The surface of this glutaredoxin family protein from Sphingobacterium posed a problem of mixed chemistry: a binder had to cover nonpolar side chains and exposed loop backbone while accommodating the charged groups among them. The binder was a nanobody (VHH), altered by one replacement at a time, and each mutant was compared with the best design so far, called the parent. All structures and binding effects were computed rather than measured, so they may be mistaken.

Target sequence: MARIIKFEKNDCVPCAQVSAYLDNKGVSYETVNPFDEPELAVKFKVRTVPTVIVLEGEEVKHRVIGFKPQELDEAISQ

Starting nanobody: QVQLQESGGGLVQAGGSLRLSCTASGRTLSNYIVGWFRQAPGKDREFVAAIIVRAGVSDNAGSVKGRFTISRDNAKNTVYLQMNSLKPEDTAVYYCAAISDFSYDKSEYYDYWGQGTQVTVSS

Backbone model:
């Protein structure tokens, strides 16, 4: 099963845009604030927010940096 | 406002070590990410390493991984870059920078900058 993680923080306009996009598509995802979980962010090489990571097991299958609807569509269509 | 001052640069032979310091005044660094960048002549400013100061969690560029260690001393409001196993390609002006947002691997993200310190590694 694919695991979708959205790295975000409060008061982040493009983070809110990603959330609204994924919610409108009916996609389930985890939300992580990298200031609360910085070791997880470094583990997945997340250096900016918003970043969406799609995992299959331990493997990063997709990485979407910023609000990019076409890339998000590709990431969630799997 | 945060003001940053680097120190510790100089001339060193290949294989040697230097420790750079980045001391802040004006505000504590506890809510900032502090990054080190370097710029060799004729090149763009390159991300070297960053530390999420509150957590003490660091991230290094691949080119310096295993050789450079970034750390903090909150009591001194200072971030350090320990540079070991230095190579001639590490020769550059090194800058520290600070930002209060989680976007740290490009120089254009940073709000506050030091003046830079020269590191020269001879063969």
């Amino acid at each position: 099963m694919a695991r979708i993680i959205k790295f975000e923080k409060n008061d982040c306009v493009p983070c809110a845009q990603v959330s609204a996009y994924l919610d409108n598509k009916g996609v389930s995802y985890e939300t992580v604030n990298p200031f609360d979980e910085p070791e997880l962010a470094v583990k997945f090489k997340v250096r900016t927010v918003p970043t969406v990571i799609v995992l299959e097991g331990e493997e990063v299958k997709h990485r979407v940096i910023g609000f990019k609807p076409q890339e998000l569509d590709e990431a969630i269509s799997q | 406002q945060v003001q940053l001052q680097e120190s510790g640069g100089g001339l060193v032979q290949a294989g040697g070590s230097l420790r750079l310091s980045c001391t802040a005044s004006g505000r504590t660094l506890s809510n900032y990410i502090v990054g080190w960048f370097r710029q060799a002549p004729g090149k763009d400013r390159e991300f070297v390493a960053a530390i999420i100061v509150r957590a003490g969690v660091s991230d290094n560029a691949g080119s310096v991984k295993g050789r450079f260690t970034i750390s903090r001393d909150n009591a001194k409001n200072t971030v350090y870059l320990q540079m070991n196993s230095l190579k001639p390609e590490d020769t550059a002006v090194y800058y520290c920078a600070a930002i209060s947002d989680f976007s740290y691997d490009k120089s254009e993200y940073y709000d506050y900058w030091g003046q830079g310190t020269q590191v020269t590694v001879s063969s």

Residues are numbered sequentially along each chain, not by an antibody scheme. The site comprised the target's helical residues Pro38, Glu39, Ala41 and Val42 and its loop residues Lys9, Pro34, Phe35 and Val46 to Val49. The starting nanobody met it with Ile33 in CDR1, Val57 and Asp59 in CDR2, Asn60 in the framework, and Asp101 to Asp105 in CDR3.

The first mutant, Ser103→Ile in CDR3, was a far poorer predicted binder and was set aside. Serine had rested against the target's Thr48 and formed a hydrogen bond with it, whereas the mutant could not be placed on the target with confidence. Isoleucine has no hydroxyl and adds branched bulk, so it probably gave up the bond and crowded its neighbour.

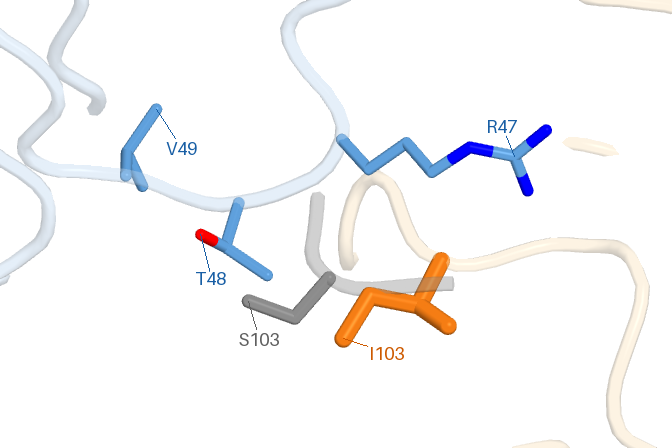
Ser103→Ile beside the target's Arg47, Thr48 and Val49, with the old side chain gray, the new one orange and target residues blue, as in all the close-ups. In every panel, a dashed line is a polar contact in that particular model; a bond that most other predictions lack is treated as absent in the text.

Phe102→Gly, also in CDR3, made the nanobody much less likely to bind, by the model. Phenylalanine had touched the target's Pro34, Phe35, Ala41, Arg47, Thr48 and Val49, while its backbone hydrogen-bonded to that of Val49. No reliable complex emerged with glycine, which presumably left this largely nonpolar hollow empty and made the loop more flexible.

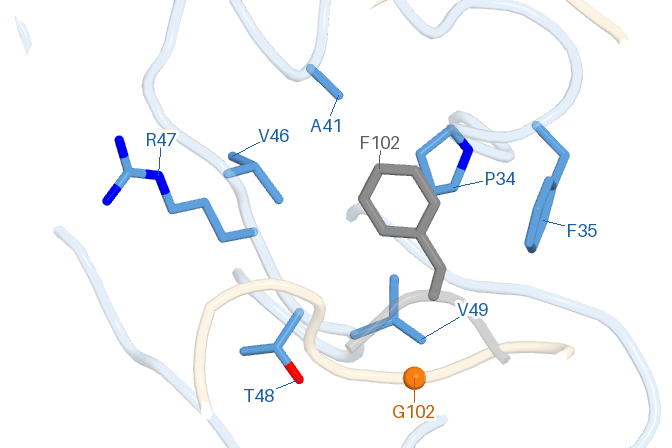
Phe102→Gly, laid onto the parent's pose, with the target's Pro34, Phe35, Ala41 and Val46 to Val49.

Phe102→Met was expected to hurt severely as well, and left the binding geometry uncertain. Methionine is hydrophobic, but its flexible chain lacks the broad, rigid face that phenylalanine had offered to the target's Pro34, Phe35 and neighbouring loop. This suggested that the hollow needed aromatic shape as well as nonpolar character. Phenylalanine stayed.

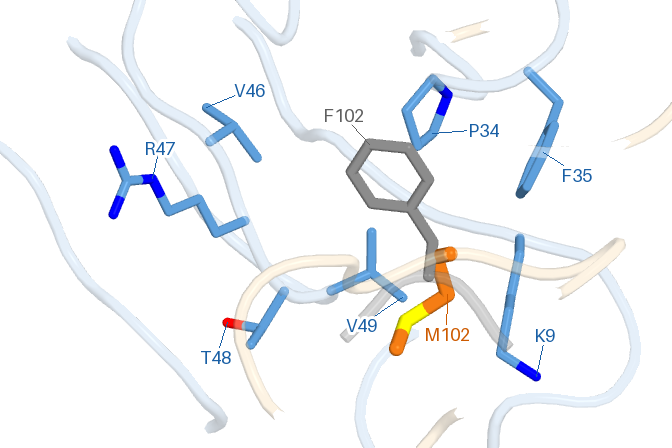
Phe102→Met with the target's Lys9, Pro34, Phe35 and Val46 to Val49.

With Tyr104→Gln, further along CDR3, the model rated binding far less likely and found no dependable pose. Tyrosine had lain against the target's Arg47, and the two residues had shared a backbone hydrogen bond. Glutamine could in principle make the same backbone bond, so the loss more plausibly came from removing the ring, a good kind of surface for an arginine to lie along.

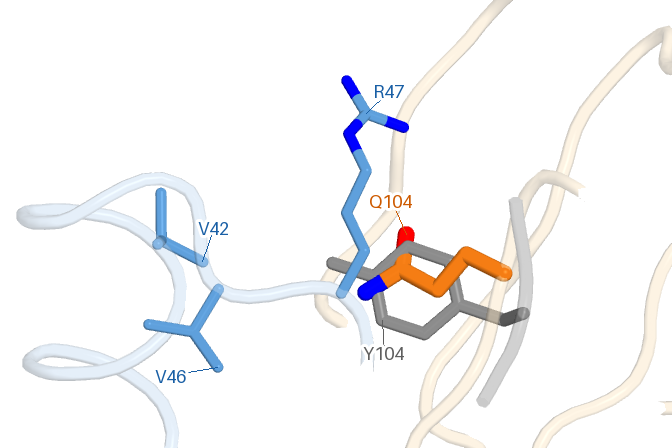
Tyr104→Gln near the target's Val42, Val46 and Arg47.

Tyr104→Gly gave a much poorer predicted binder, again without a credible complex, and the parent kept its tyrosine. Glycine had no side chain to set against the target's Arg47. Its freedom of rotation may also have loosened the stretch of CDR3 that paired with the target's backbone.

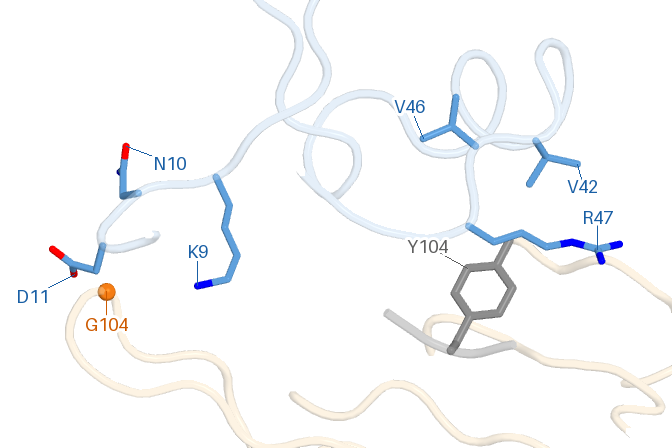
Tyr104→Gly, laid onto the parent's pose, with the target's Lys9, Asn10, Asp11, Val42, Val46 and Arg47.

Tyr109→Gln was expected to help, and this mutant became the parent. The tyrosine, late in CDR3, had only grazed the target's Thr48, and glutamine made no lasting contact with the target. Elsewhere, the nanobody's Phe102 lost its contact with the target's Ala41. These contacts did not explain the gain, though an indirect effect on the shape of CDR3 was possible.

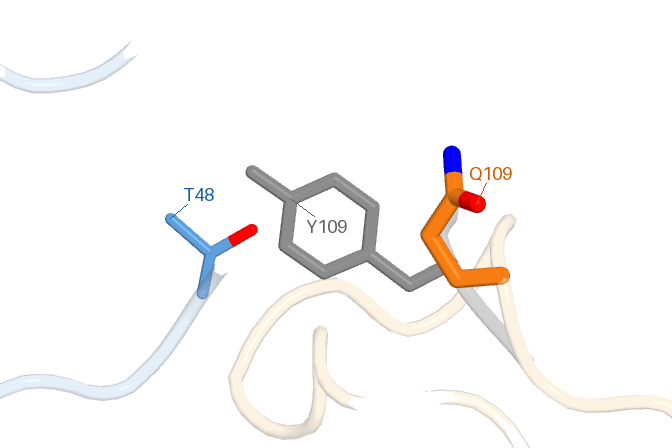
Tyr109→Gln and the target's Thr48.

In CDR1, Ile33→Trp left the nanobody far less likely to bind, by the model, and was dropped. Isoleucine had packed against the target's Phe35, but the tryptophan mutant had no well-defined position on the target. Two aromatic rings can pair favorably given room, so the result suggested that this spot was fitted to isoleucine's compact shape.

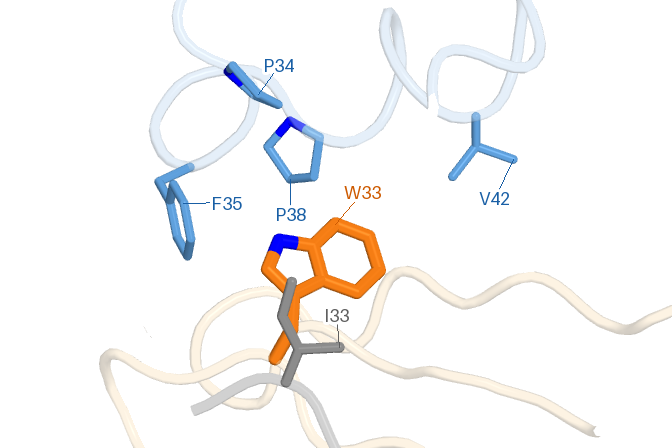
Ile33→Trp with the target's Pro34, Phe35, Pro38 and Val42.

A far poorer predicted binder came from Asp101→Ser in CDR3, and it too was discarded. Aspartate had lain against the target's Lys9 and formed a salt bridge with it. Serine is shorter and neutral, so it could not supply that charge pairing, which may be why the model no longer settled on a complex.

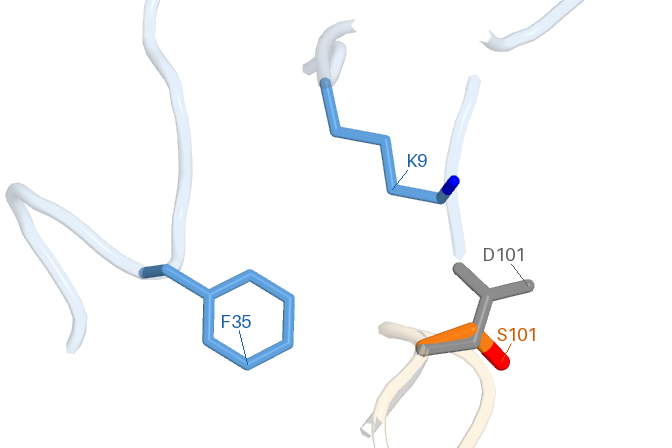
Asp101→Ser near the target's Lys9 and Phe35.

Val57→Ile in CDR2 was expected to hurt, though less severely, and valine was retained. Both side chains packed against Pro38, Glu39 and Val42 on the target's helix, so the extra carbon reached no new partner. Elsewhere, the nanobody's framework Phe47 came into contact with the target's Arg47, while the nanobody's Asp101 stopped packing against the target's Lys9. The larger residue may have nudged the whole nanobody into a less favorable seat.

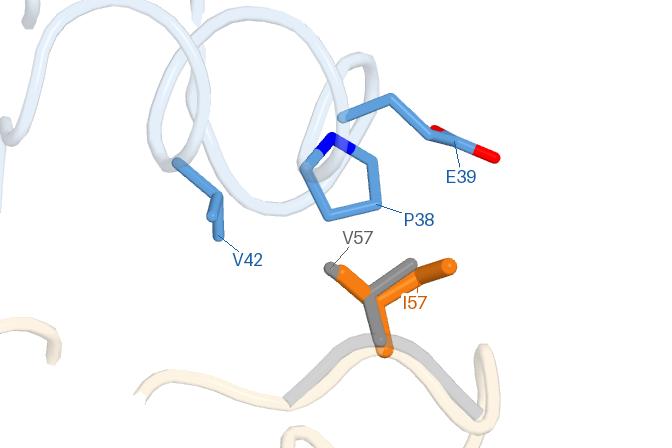
Val57→Ile against the target's Pro38, Glu39 and Val42.

By the model, Ser103→Arg made binding much less likely, so serine remained. The parent's hydrogen bond to the target's Thr48 gave way to an interface that could not be trusted. Arginine can donate hydrogen bonds, but it is long and would bring a positive charge close to the target's Arg47. Together with the isoleucine result, this pointed to a need for a small polar residue.

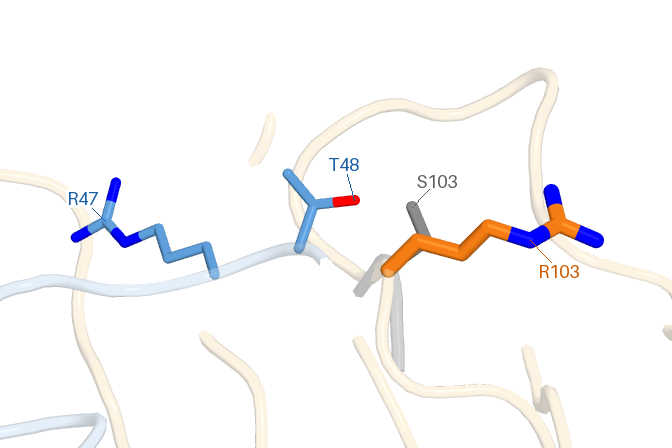
Ser103→Arg beside the target's Arg47 and Thr48.

Ile33→Leu was a much poorer predicted binder and was not kept. Leucine matches isoleucine in size and hydrophobicity, yet the packing against the target's Phe35 could no longer be modelled with confidence. The contacts alone did not account for so large an effect. Moving the branch one carbon farther from the backbone may have spoiled a close fit or disturbed the nanobody's own loops.

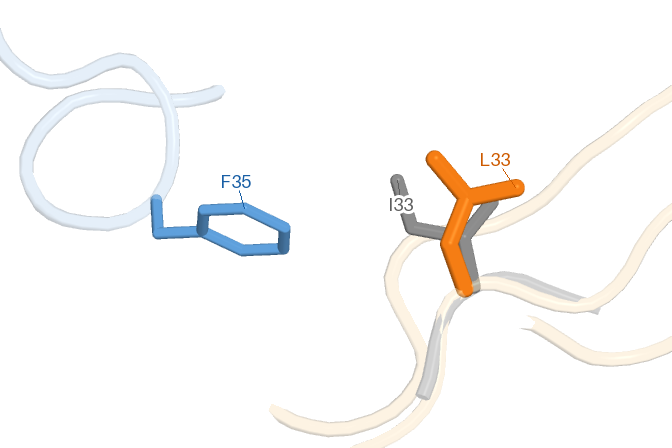
Ile33→Leu, laid onto the parent's pose, with the target's Phe35.

The replacement Asp59→Thr in CDR2 was expected to hurt badly, and the parent stood. Aspartate had formed a salt bridge with the target's Arg47, while the threonine mutant yielded no convincing complex. A neutral hydroxyl was probably a weak substitute for a carboxylate facing the arginine's positive charge.

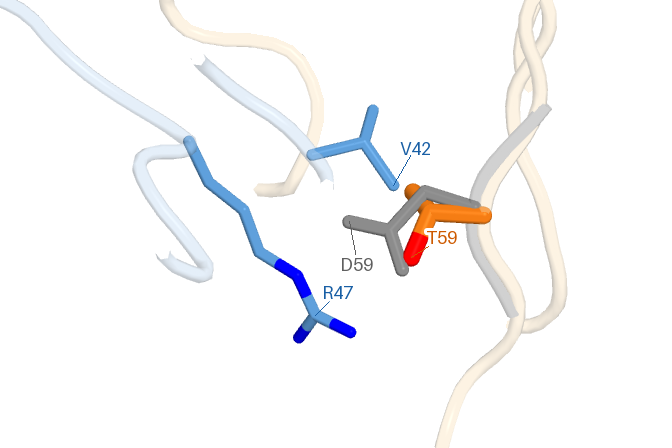
Asp59→Thr, laid onto the parent's pose, with the target's Val42 and Arg47.

Phe102→Trp made the nanobody more likely to bind, by the model, and was carried forward alongside Gln109. Tryptophan kept the parent's contacts with the target's Pro34, Phe35, Arg47, Thr48 and Val49, including the backbone bond to Val49. It also reached Pro38 and Ala41 and formed a hydrogen bond to the backbone of Val46, although the nanobody's Ile52 lost its own contact with Pro38. The larger ring system apparently filled the hollow more completely, and its NH offered a donor that phenylalanine lacked. That reading also fitted the losses with glycine and methionine.

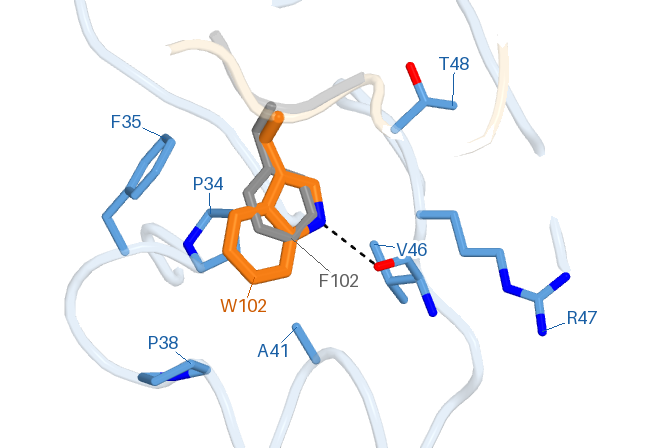
Phe102→Trp among the target's Pro34, Phe35, Pro38, Ala41, Val46, Arg47 and Thr48.

Ile33→Leu, repeated in the parent that now carried Trp102, again produced a far poorer predicted binder. Isoleucine had still been packing against the target's Phe35, and leucine again left the complex unresolved. The preference for isoleucine thus held with either aromatic residue at the nanobody's position 102.

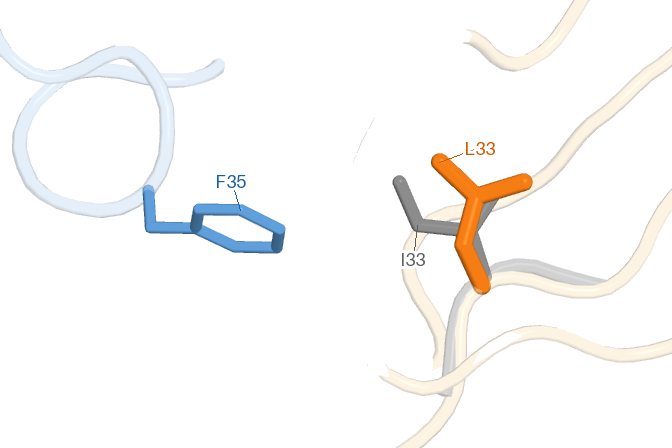
Ile33→Leu, laid onto the Trp102 parent's pose, with the target's Phe35.

For Tyr104→His, the model judged binding much less likely, and tyrosine was kept. The mutant gave no secure pose to replace the parent's packing and backbone bond with the target's Arg47. Histidine is aromatic, but its ring is smaller and more polar, so the position seemed to require more than just any ring.

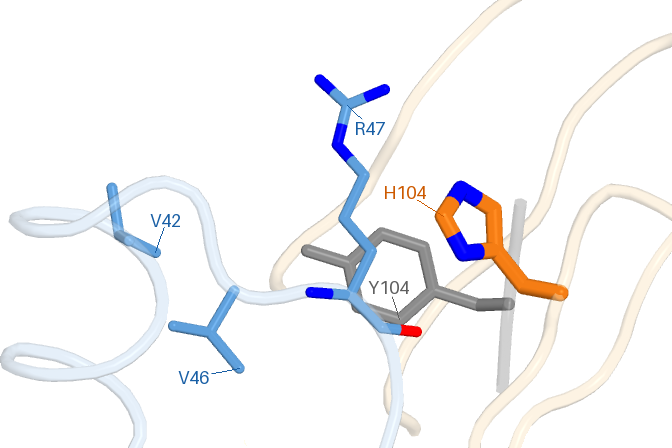
Tyr104→His near the target's Val42, Val46 and Arg47.

Asp105→Glu in CDR3 yielded a better predicted binder, which took over as the parent. Aspartate had touched the target's Arg47 without forming a salt bridge, whereas glutamate kept the contact and added the bridge. The charge was unchanged, so the benefit probably came from reach: one more methylene let the carboxylate meet an arginine already paired with the nanobody's Asp59.

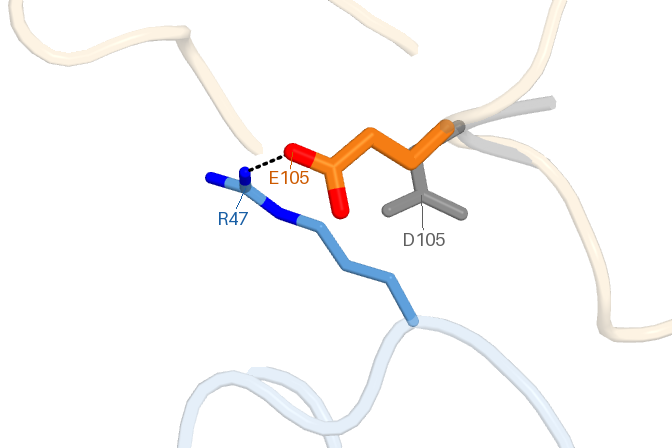
Asp105→Glu and the target's Arg47.

Tyr104→Leu was expected to hurt greatly and was rejected. Where tyrosine had packed on the target's Arg47, leucine supported no reliable arrangement of the two proteins. It offered hydrophobic bulk without a flat face or a hydroxyl, which suggested that nonpolar contact alone was not enough here.

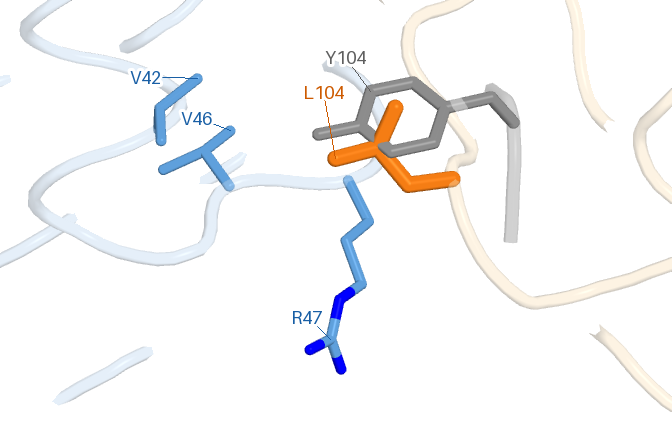
Tyr104→Leu near the target's Val42, Val46 and Arg47.

The Asp59→Ile mutant was far less likely to bind, by the model, and was also passed over. In this parent, aspartate both touched the target's Val42 and formed the salt bridge with Arg47. Isoleucine might have suited the valine, but no trustworthy pose was found. As with threonine, loss of the charge was the likeliest cause, and it mattered even with the nanobody's Glu105 present.

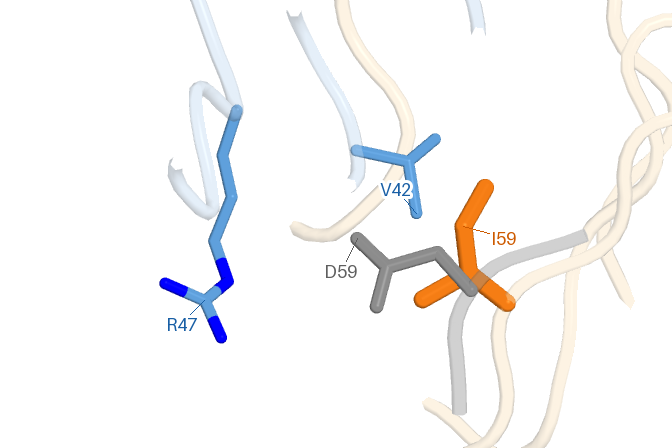
Asp59→Ile with the target's Val42 and Arg47.

Tyr104→Glu made a much poorer predicted binder and left the parent unchanged. Tyrosine's contacts with the target's Arg47 were again replaced by an uncertain complex. An acid might seem a natural partner for arginine, but the nanobody's Asp59 and Glu105 already served that purpose. Another probably crowded like charges together while removing the ring that every replacement at this position had failed to match.

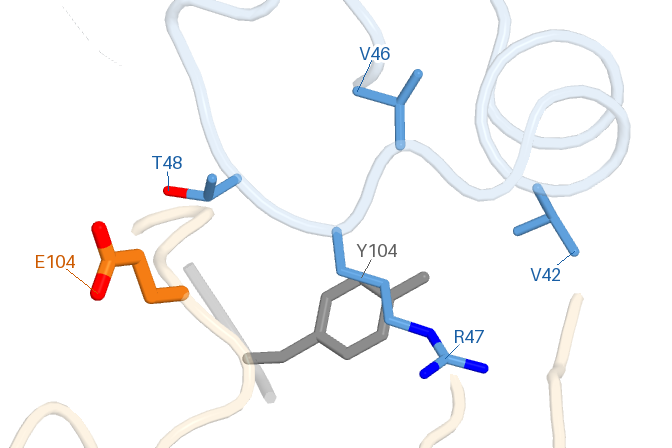
Tyr104→Glu, laid onto the parent's pose, with the target's Val42, Val46, Arg47 and Thr48.

The best design overall carried Phe102→Trp, Asp105→Glu and Tyr109→Gln. It was a far better predicted binder than the starting nanobody, and its interface was modelled with confidence.

Final nanobody: QVQLQESGGGLVQAGGSLRLSCTASGRTLSNYIVGWFRQAPGKDREFVAAIIVRAGVSDNAGSVKGRFTISRDNAKNTVYLQMNSLKPEDTAVYYCAAISDWSYEKSEQYDYWGQGTQVTVSS

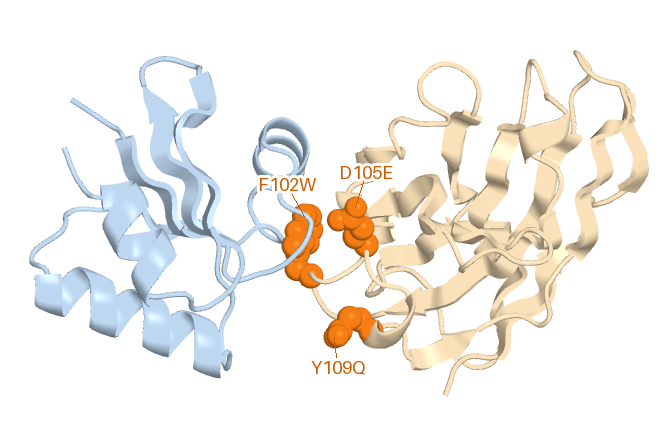
The whole final complex, with the target pale blue, the nanobody pale orange and the side chains that differ from the start as orange spheres.

Taken together, the predictions favored a large aromatic residue at the nanobody's position 102, best of all tryptophan, to fill the hollow between the target's Pro34, Phe35, helix and Val46 to Val49 loop. They also favored surrounding the target's Arg47, with aspartate at 59 and glutamate at 105 pairing its charge, tyrosine at 104 lying against it, and backbone hydrogen bonds involving the nanobody's Asn60 and Tyr104. The other preferred nanobody residues were Asp101 for the target's Lys9, a small hydrogen-bonding Ser103 for Thr48, Ile33 for Phe35 and a compact Val57 against the helix. Glutamine was preferred to tyrosine at the peripheral position 109, for no evident reason. The changes to avoid, by the model, were neutralizing the acids at 59 or 101, removing the ring at 102, exchanging Tyr104, enlarging 57 or 103, and altering the shape at 33, even to leucine.